# Tuning an antibody against a Deinococcus DUF2384 protein

The target, a DUF2384 domain-containing protein from Deinococcus: MNAHAHSQQPQAPRADLARILETEDYSLENIEAVALSLGGRQGADHFLNKRFPELGGRTPEEAVNDGDGEGVMYFLLRF

The starting antibody Fv, with heavy (H:) and light (L:) chains each numbered sequentially: VH: QVQLQQPGAELVKPGASVKLSCKASGYTFLIDFMHWVKQRPGHGLEWIGEILPFLSKSNYNEKIQKKATLTADKSSSTAFMQLSSLTSEDSAVYYCARWQRRDYSIVWGAGTTVTVSS VL: DILLTQSPAILSVSPGERVSFSCRASQSADDYLHWYQQRTNGSPRLLIKYTYDLDSGIPSRFSGSGSGTDFTLSINSVESEDIANYYCQQEFGMTTTFGSGTKLEIK

Structure prediction before any mutation:
Amino acid sequence: MNAHAHSQQPQAPRADLARILETEDYSLENIEAVALSLGGRQGADHFLNKRFPELGGRTPEEAVNDGDGEGVMYFLLRF
Amino acid sequence: QVQLQQPGAELVKPGASVKLSCKASGYTFLIDFMHWVKQRPGHGLEWIGEILPFLSKSNYNEKIQKKATLTADKSSSTAFMQLSSLTSEDSAVYYCARWQRRDYSIVWGAGTTVTVSS
Amino acid sequence: DILLTQSPAILSVSPGERVSFSCRASQSADDYLHWYQQRTNGSPRLLIKYTYDLDSGIPSRFSGSGSGTDFTLSINSVESEDIANYYCQQEFGMTTTFGSGTKLEIK
């Protein structure tokens, strides 16, 4: 996605986002919660339903099921 | 707003290790990537790697010999890069930098000049 | 990794001339491409972020264009203080890389 906007409001992480990340619980449920916090329902649905080269061509769910939930969270936080 | 503070210089002996610091302020340290960049005198910019402090997870440039170990202290909002087994090839300016897509922000520290004395 | 090729290695122009710097990516970097100026003995100075966005305090004679694999930094009227090396950077995907740089010389 091209970033042509003049500005975007920065968002500080929420307390529940920090709490989720501190538990080191990289379940699909927690990944979805983080994605919702960063990009809303539409952004989260786009992320969760897409295959990414960065995930080896997998969806986030497939990667989590393979045991790579930490990798999915790492990739998600890049956005 | 966002500031990255680095010490100006480090003088070290060949074969030793050094730990460089980068103190962050004015943004959320834990969930933003911190990057490290090396520049030898007369050379271009070389990405060393990144750390995501919250996960204590690092990713390194696989095209160069690994000299660096990246860590972070969450309580002090400080990122660290330890350089090991130093030689004259490691004499360089080392920058920490933050670039984050979600806020379109790019910030660099002033750099630390590491001199490996012979 | 996305390799960045900058050409030419050296540009030599007269004051007031227009100059363009080329950065080509080995695969798409989308618009996650940034440009830096570095004067002799200086630190890198961000000029353009995200292909088009002039950083705060950078003179309007600098501009960026391109997308995907072909990116251009332009100075529409070169001034003597523009003598420097110019680097492109991509931060698409999981890694970042820098181009090898283009040196701008003033005749």

All structures and binding effects described here are computed predictions, not measurements.

## Step 1: Three loops

H:Ile31 to Pro, H:Glu50 to Ala and L:Asp53 to Glu together ranked far worse than the starting design. No reliable pose emerged. H:Ile31 had rested on the target's Pro13, while H:Glu50 had made a hydrogen bond to Tyr74 and a salt bridge to Arg78. Alanine can make neither, a plausible cost, although the three substitutions cannot be separated.

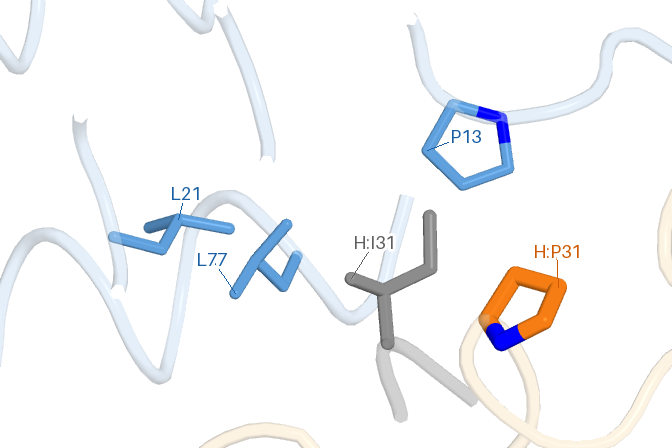
H:Ile31 to Pro, overlaid on the earlier pose near Pro13, Leu21 and Leu77, with the old side chain gray, the new one orange and target residues blue. Dashes in these pictures mark polar contacts in a single prediction; the description keeps to bonds found in a majority of the models.

## Step 2: The tip of CDR-H2

H:Phe54 to Leu, H:Leu55 to Met and H:Tyr104 to Lys scored above the start, giving a new lead. In a shifted pose, H:Leu54 lay against Leu17, Ala18 and Leu21, where phenylalanine had met Leu21 and Glu22. H:Met55 extended a contact with Tyr74 to include Leu21, Tyr26, Met73 and Leu77, while position H:104 let go of Ala3. Flexible methionine probably suited this broad hydrophobic patch.

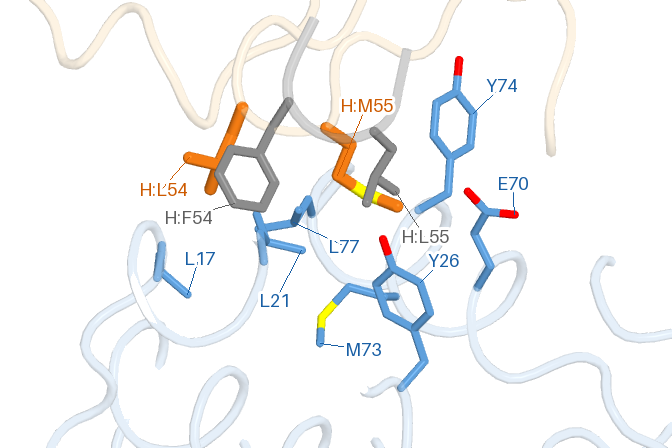
H:Leu55 to Met and H:Phe54 to Leu, beside Leu17, Leu21, Tyr26, Met73, Tyr74 and Leu77.

## Step 3: Positions H:57 and H:102

Combining H:Lys57 to Arg with H:Arg102 to Phe ranked far worse than the current lead. Position H:57 stayed on Tyr74. In CDR-H3, however, H:Arg102 had hydrogen-bonded to the backbones of Leu77 and Phe79, and its replacement touched only Leu38. The pose moved and H:Gln100 lost its bond to the Arg78 backbone, suggesting that the loop had given up its anchors for little in return.

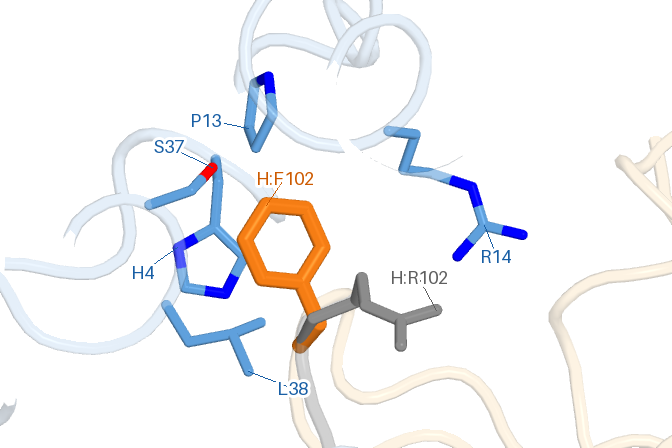
H:Arg102 to Phe near Pro13, Arg14, Ser37 and Leu38, with the old binder overlaid on the new pose.

## Step 4: Around Tyr74

H:Leu52 to His and H:Lys57 to Arg ranked better and were carried forward. Histidine kept leucine's contacts with Tyr74 and Leu77. Arginine still leaned on Tyr74 and added a salt bridge to Glu70, a turn away on the same helix. That bridge may have helped, but neither substitution was tested alone.

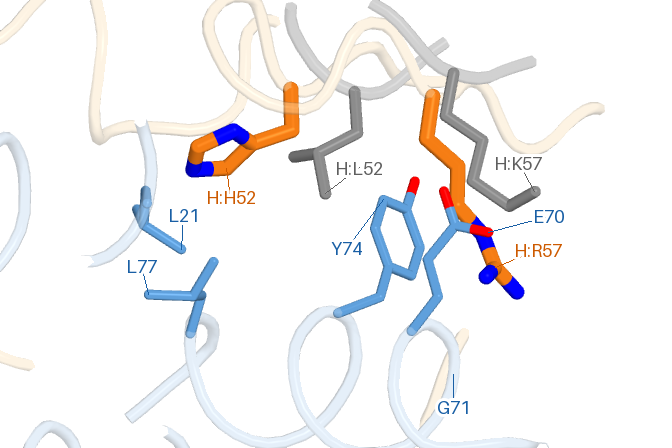
H:Leu52 to His and H:Lys57 to Arg, with Glu70, Tyr74 and Leu77.

## Step 5: Near the target's C-terminus

With H:Gln100 to Asp and L:Tyr32 to Trp, the design scored far below the current lead. Tryptophan settled against Phe79, which tyrosine had only grazed, but the shorter aspartate lacked glutamine's hydrogen bond to the Arg78 backbone. CDR-H2 also lost its Glu70 bridge and some contact with Tyr74 and Leu77. The extra aromatic surface apparently could not compensate.

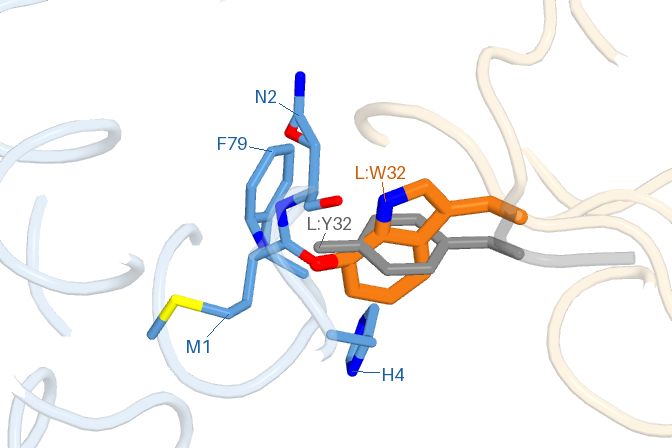
L:Tyr32 to Trp near His4 and Phe79, with the old binder overlaid on the new pose.

## Step 6: Two aromatic residues

H:Phe33 to Asn and L:Tyr32 to Pro ranked far worse. The complex had no dependable pose. H:Phe33 had covered Tyr74, Leu77 and Arg78, a surface that small, polar asparagine would struggle to fill. Proline may also have disturbed CDR-L1.

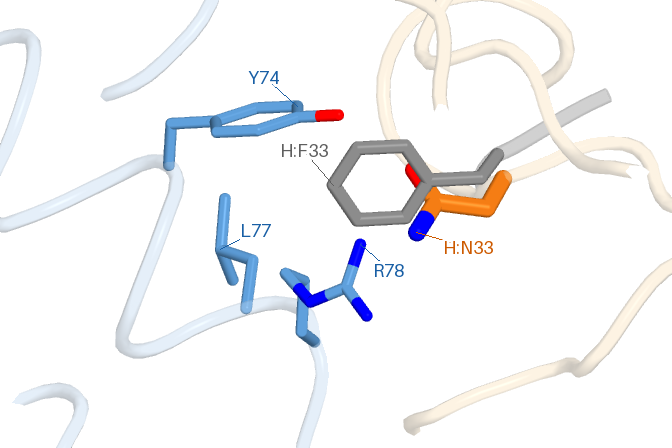
H:Phe33 to Asn, facing Tyr74, Leu77 and Arg78.

## Step 7: Positions H:101 and L:30

The pairing of H:Arg101 to Val with L:Asp30 to Glu scored far below the current lead. Again the pose was uncertain. H:Arg101 had only brushed Ala3 and Arg78, and L:Asp30 had no stable partner on the target, so the contacts do not explain the drop.

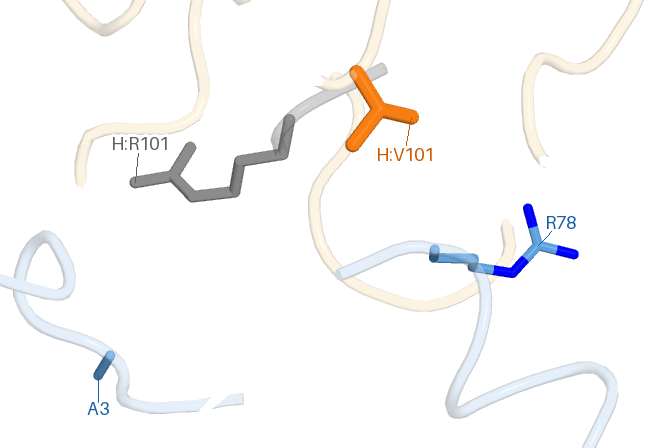
H:Arg101 to Val, overlaid on the earlier pose near Ala3 and Arg78.

## Step 8: Positions H:28 and H:57

H:Thr28 to Trp and H:Arg57 to Lys ranked about level with the current lead, which was retained. Tryptophan touched Arg14, just as threonine had. Lysine stayed against Tyr74 and reached Glu70 without a salt bridge, hinting that the bridge was not essential.

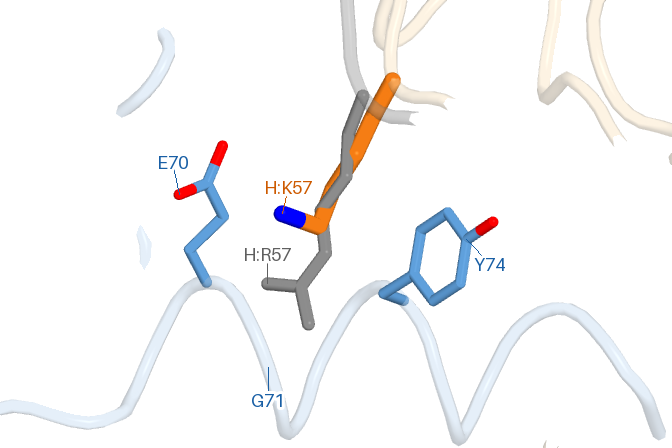
H:Arg57 to Lys, beside Glu70, Gly71 and Tyr74.

## Step 9: Smaller residues in CDR-H2

Substituting H:Leu54 to Ser and H:Ser58 to Gly made the design rank worse. Leucine had spanned Ala18, Leu21 and Glu22. Serine kept only Leu21 of these, though it formed hydrogen bonds with that residue's backbone and with Tyr26. Position H:58 skimmed Tyr74 either way. Polar bonds seemed a poor exchange for hydrophobic coverage, and glycine may have loosened the loop.

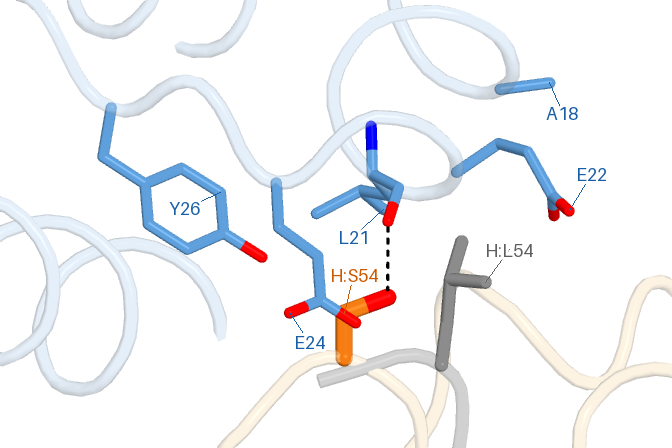
H:Leu54 to Ser, near Ala18, Leu21, Glu22 and Tyr26.

## Step 10: The middle of CDR-H3

H:Arg102 to Ser with H:Asp103 to Gly scored far below the current lead. Arginine had lain against Leu38 and Phe79 and bonded to the Leu77 backbone, whereas neither new residue held on to the target. The pose shifted and the Glu70 bridge disappeared. Serine was probably too short to do arginine's job.

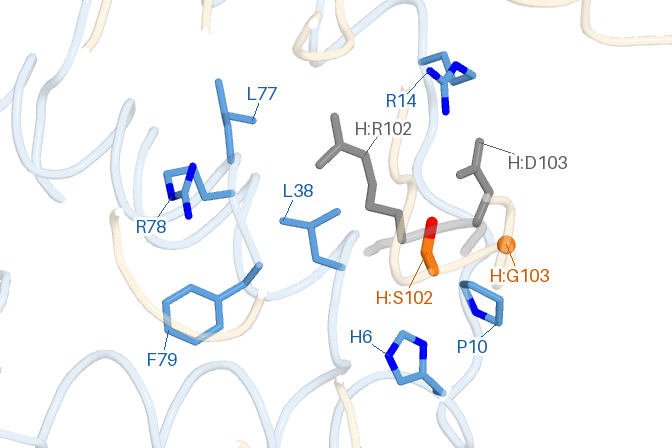
H:Arg102 to Ser and H:Asp103 to Gly, near Leu38, Leu77, Arg78 and Phe79.

## Step 11: Side-chain size in CDR-H1

H:Thr28 to Ser and H:Ile31 to Ala ranked worse. Threonine had touched Arg14, and isoleucine had covered Arg14, Leu17 and Ala18 along one helix face. Neither smaller residue kept a lasting contact, so this face appears to need some bulk from the binder.

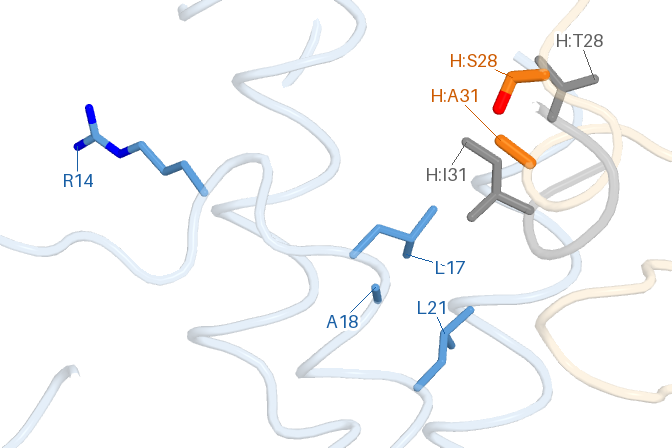
H:Ile31 to Ala and H:Thr28 to Ser, opposite Arg14, Leu17 and Ala18.

## Step 12: A leucine in each CDR3

A variant carrying H:Arg102 to Leu and L:Gly93 to Leu ranked far worse. H:Leu102 reached Arg14 and Leu38 but gave up Phe79 and the Leu77 hydrogen bond. L:Leu93 pressed against Glu54, an unpromising partner for a greasy side chain, where glycine had made only glancing contact. The pose moved and CDR-H2 lost several contacts, which could reflect either substitution.

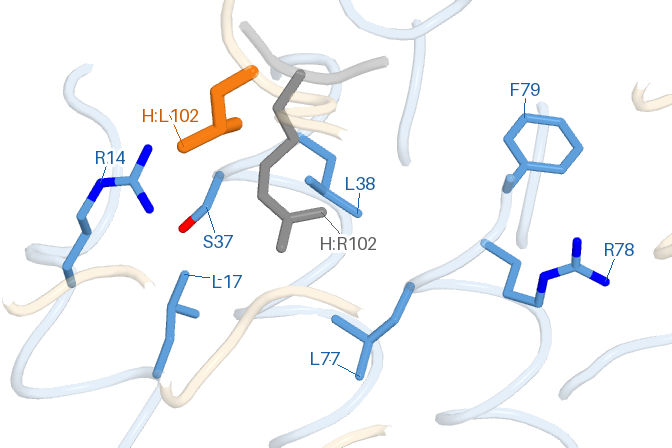
H:Arg102 to Leu, with Arg14, Leu38, Leu77 and Phe79.

## Step 13: Neighbouring arginines

H:Arg101 to Val and H:Arg102 to Phe together scored above the current lead and replaced it. In a new pose, valine went from arginine's marginal contacts to sitting on Leu38 and Leu77. Phenylalanine traded the Leu77 hydrogen bond and Phe79 contact for a niche lined by Pro13, Arg14, Leu17, Ser37 and Leu38. H:Lys104 now bonded to the Phe79 backbone, though H:His52 lost touch with Tyr74 and Leu77.

Each substitution had appeared in a much poorer variant, in steps 7 and 3, with a different companion. Together they probably let the loop reseat as a hydrophobic unit.

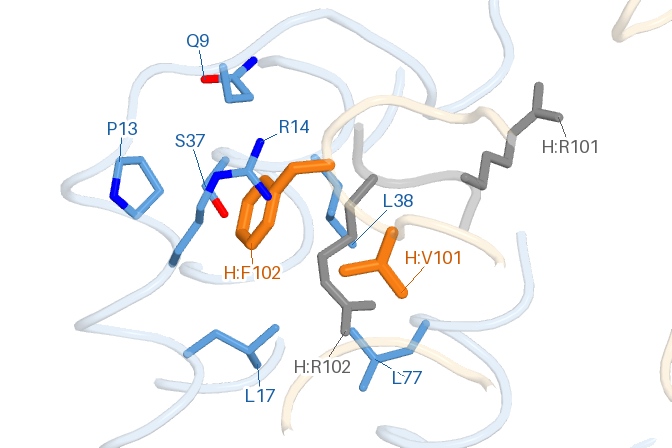
H:Arg101 to Val and H:Arg102 to Phe among Pro13, Arg14, Leu17, Ser37, Leu38 and Leu77, with the old binder overlaid on the new pose.

## Step 14: CDR-L1 and CDR-L2

L:Tyr32 to Asp and L:Asp53 to Leu scored about the same, leaving the current lead in place. Aspartate lost tyrosine's contacts with His4 and Phe79, and position L:53 remained off the target. New salt bridges, from L:Asp30 to Lys50 and from L:Glu91 to Arg78, may have offset the loss.

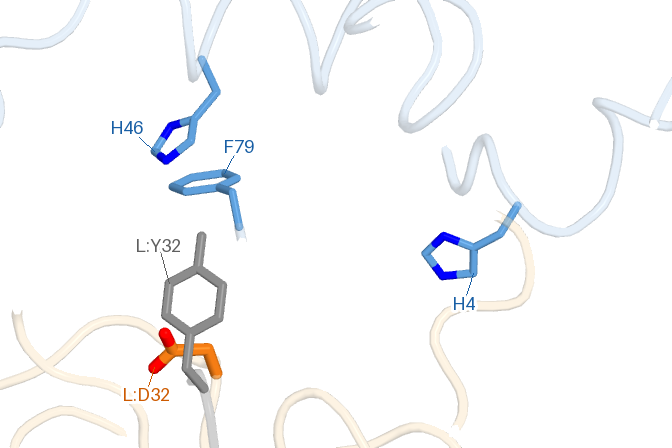
L:Tyr32 to Asp, near His4, His46 and Phe79.

## Step 15: CDR-H2 and CDR-L3

H:Leu54 to Lys, L:Gly93 to Ala and L:Thr96 to Ser ranked worse as a set. Lysine formed a salt bridge with Glu22 but left Ala18. Both light-chain positions lost their hydrogen bonds to Arg78, although L:Glu91 picked up bonds to it. Exposed salt bridges often add little, and these may not have repaid the losses.

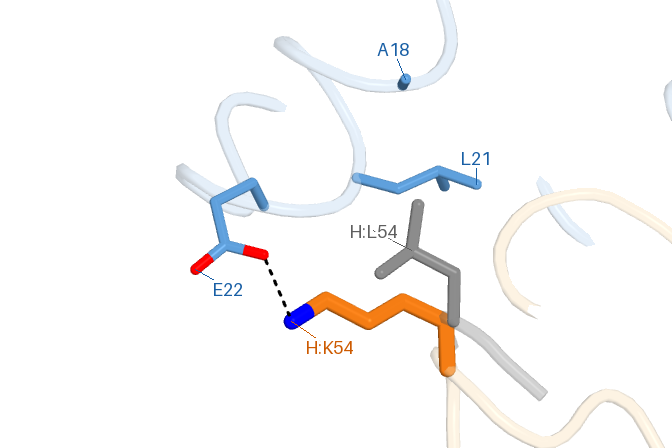
H:Leu54 to Lys, beside Ala18, Leu21 and Glu22.

## Step 16: Charges on the light chain

L:Tyr32 to Arg with L:Gly93 to Asp ranked on a par with the current lead and was not kept. Arginine preserved the Phe79 contact and bridged to Glu54, but also sat near the like charge of Arg78. Position L:93 lost its backbone bond to Arg78. Gains and costs seem to have cancelled.

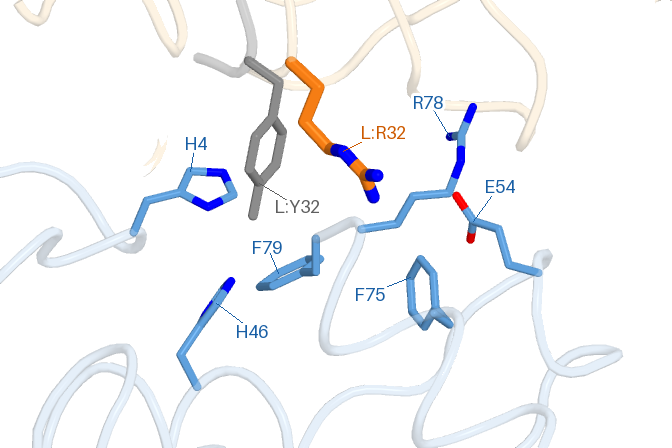
L:Tyr32 to Arg, with Glu54, Arg78 and Phe79.

## Step 17: Around Arg78

H:Phe29 to Val, H:Trp99 to Phe and L:Glu91 to Thr scored above the current lead and were adopted. H:Phe99 rested against Arg78, which the bulkier tryptophan had only skirted, and H:Lys104 gained packing against Phe79. H:Val29 just reached Arg14, while position L:91 stayed at the fringe of Arg78. A closer fit at the target's C-terminus is a likely explanation, though no single substitution can take the credit.

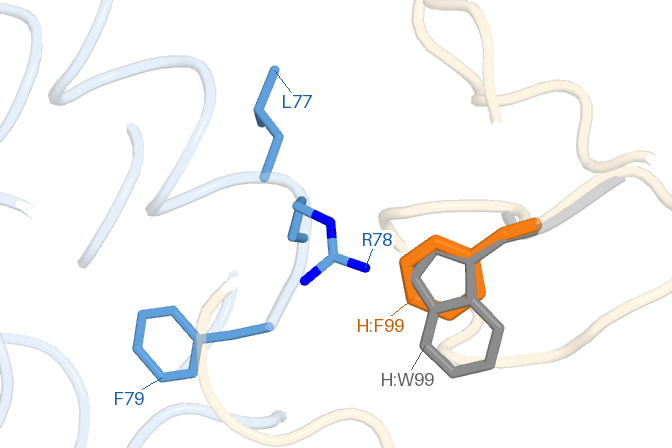
H:Trp99 to Phe, next to Leu77, Arg78 and Phe79.

## The resulting design

The step 17 design was the best overall. It combined the substitutions of steps 2, 4, 13 and 17, ranked far better than the start and had a confidently predicted interface.

Its sequence: VH: QVQLQQPGAELVKPGASVKLSCKASGYTVLIDFMHWVKQRPGHGLEWIGEIHPLMSRSNYNEKIQKKATLTADKSSSTAFMQLSSLTSEDSAVYYCARFQVFDKSIVWGAGTTVTVSS VL: DILLTQSPAILSVSPGERVSFSCRASQSADDYLHWYQQRTNGSPRLLIKYTYDLDSGIPSRFSGSGSGTDFTLSINSVESEDIANYYCQQTFGMTTTFGSGTKLEIK

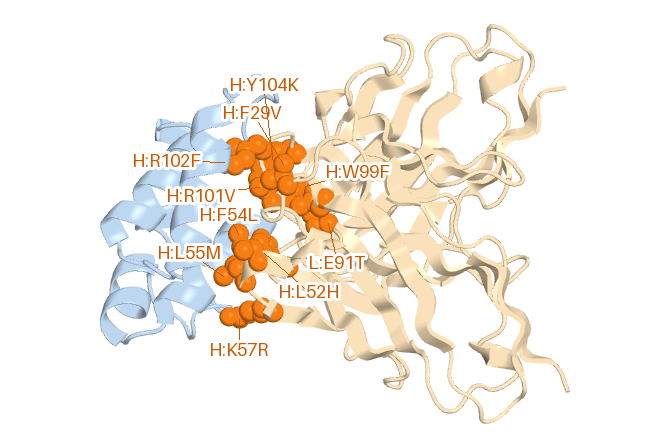
The final complex, with the target pale blue, the binder pale orange and side chains that differ from the start as orange spheres.

## What this target wants

The predictions favor a binder centred on Tyr74, Leu77 and Arg78. Aromatic H:Phe33 covered all three, H:Glu50 supplied an acidic partner for Tyr74 and Arg78, and H:Phe99 and L:Met94 added packing. L:Gly93 and L:Thr96 offered Arg78 hydrogen bonds.

Around that centre, the predictions favor hydrophobic side chains: isoleucine at H:31 and leucine at H:54 along the helix bearing Ala18, methionine at H:55 between Leu21 and Tyr74, and valine at H:101 paired with phenylalanine at H:102, spanning Leu77, Leu38 and Leu17. Position H:57 accepted either basic residue, and L:32 tolerated charged ones in the later pose.

They argue against shrinking H:31 or H:33, removing the acid at H:50, putting serine or lysine at H:54, or replacing just one of the arginines at H:101 and H:102. Since every variant carried several substitutions, these preferences are inferences, and added salt bridges were no guarantee of stronger predicted binding.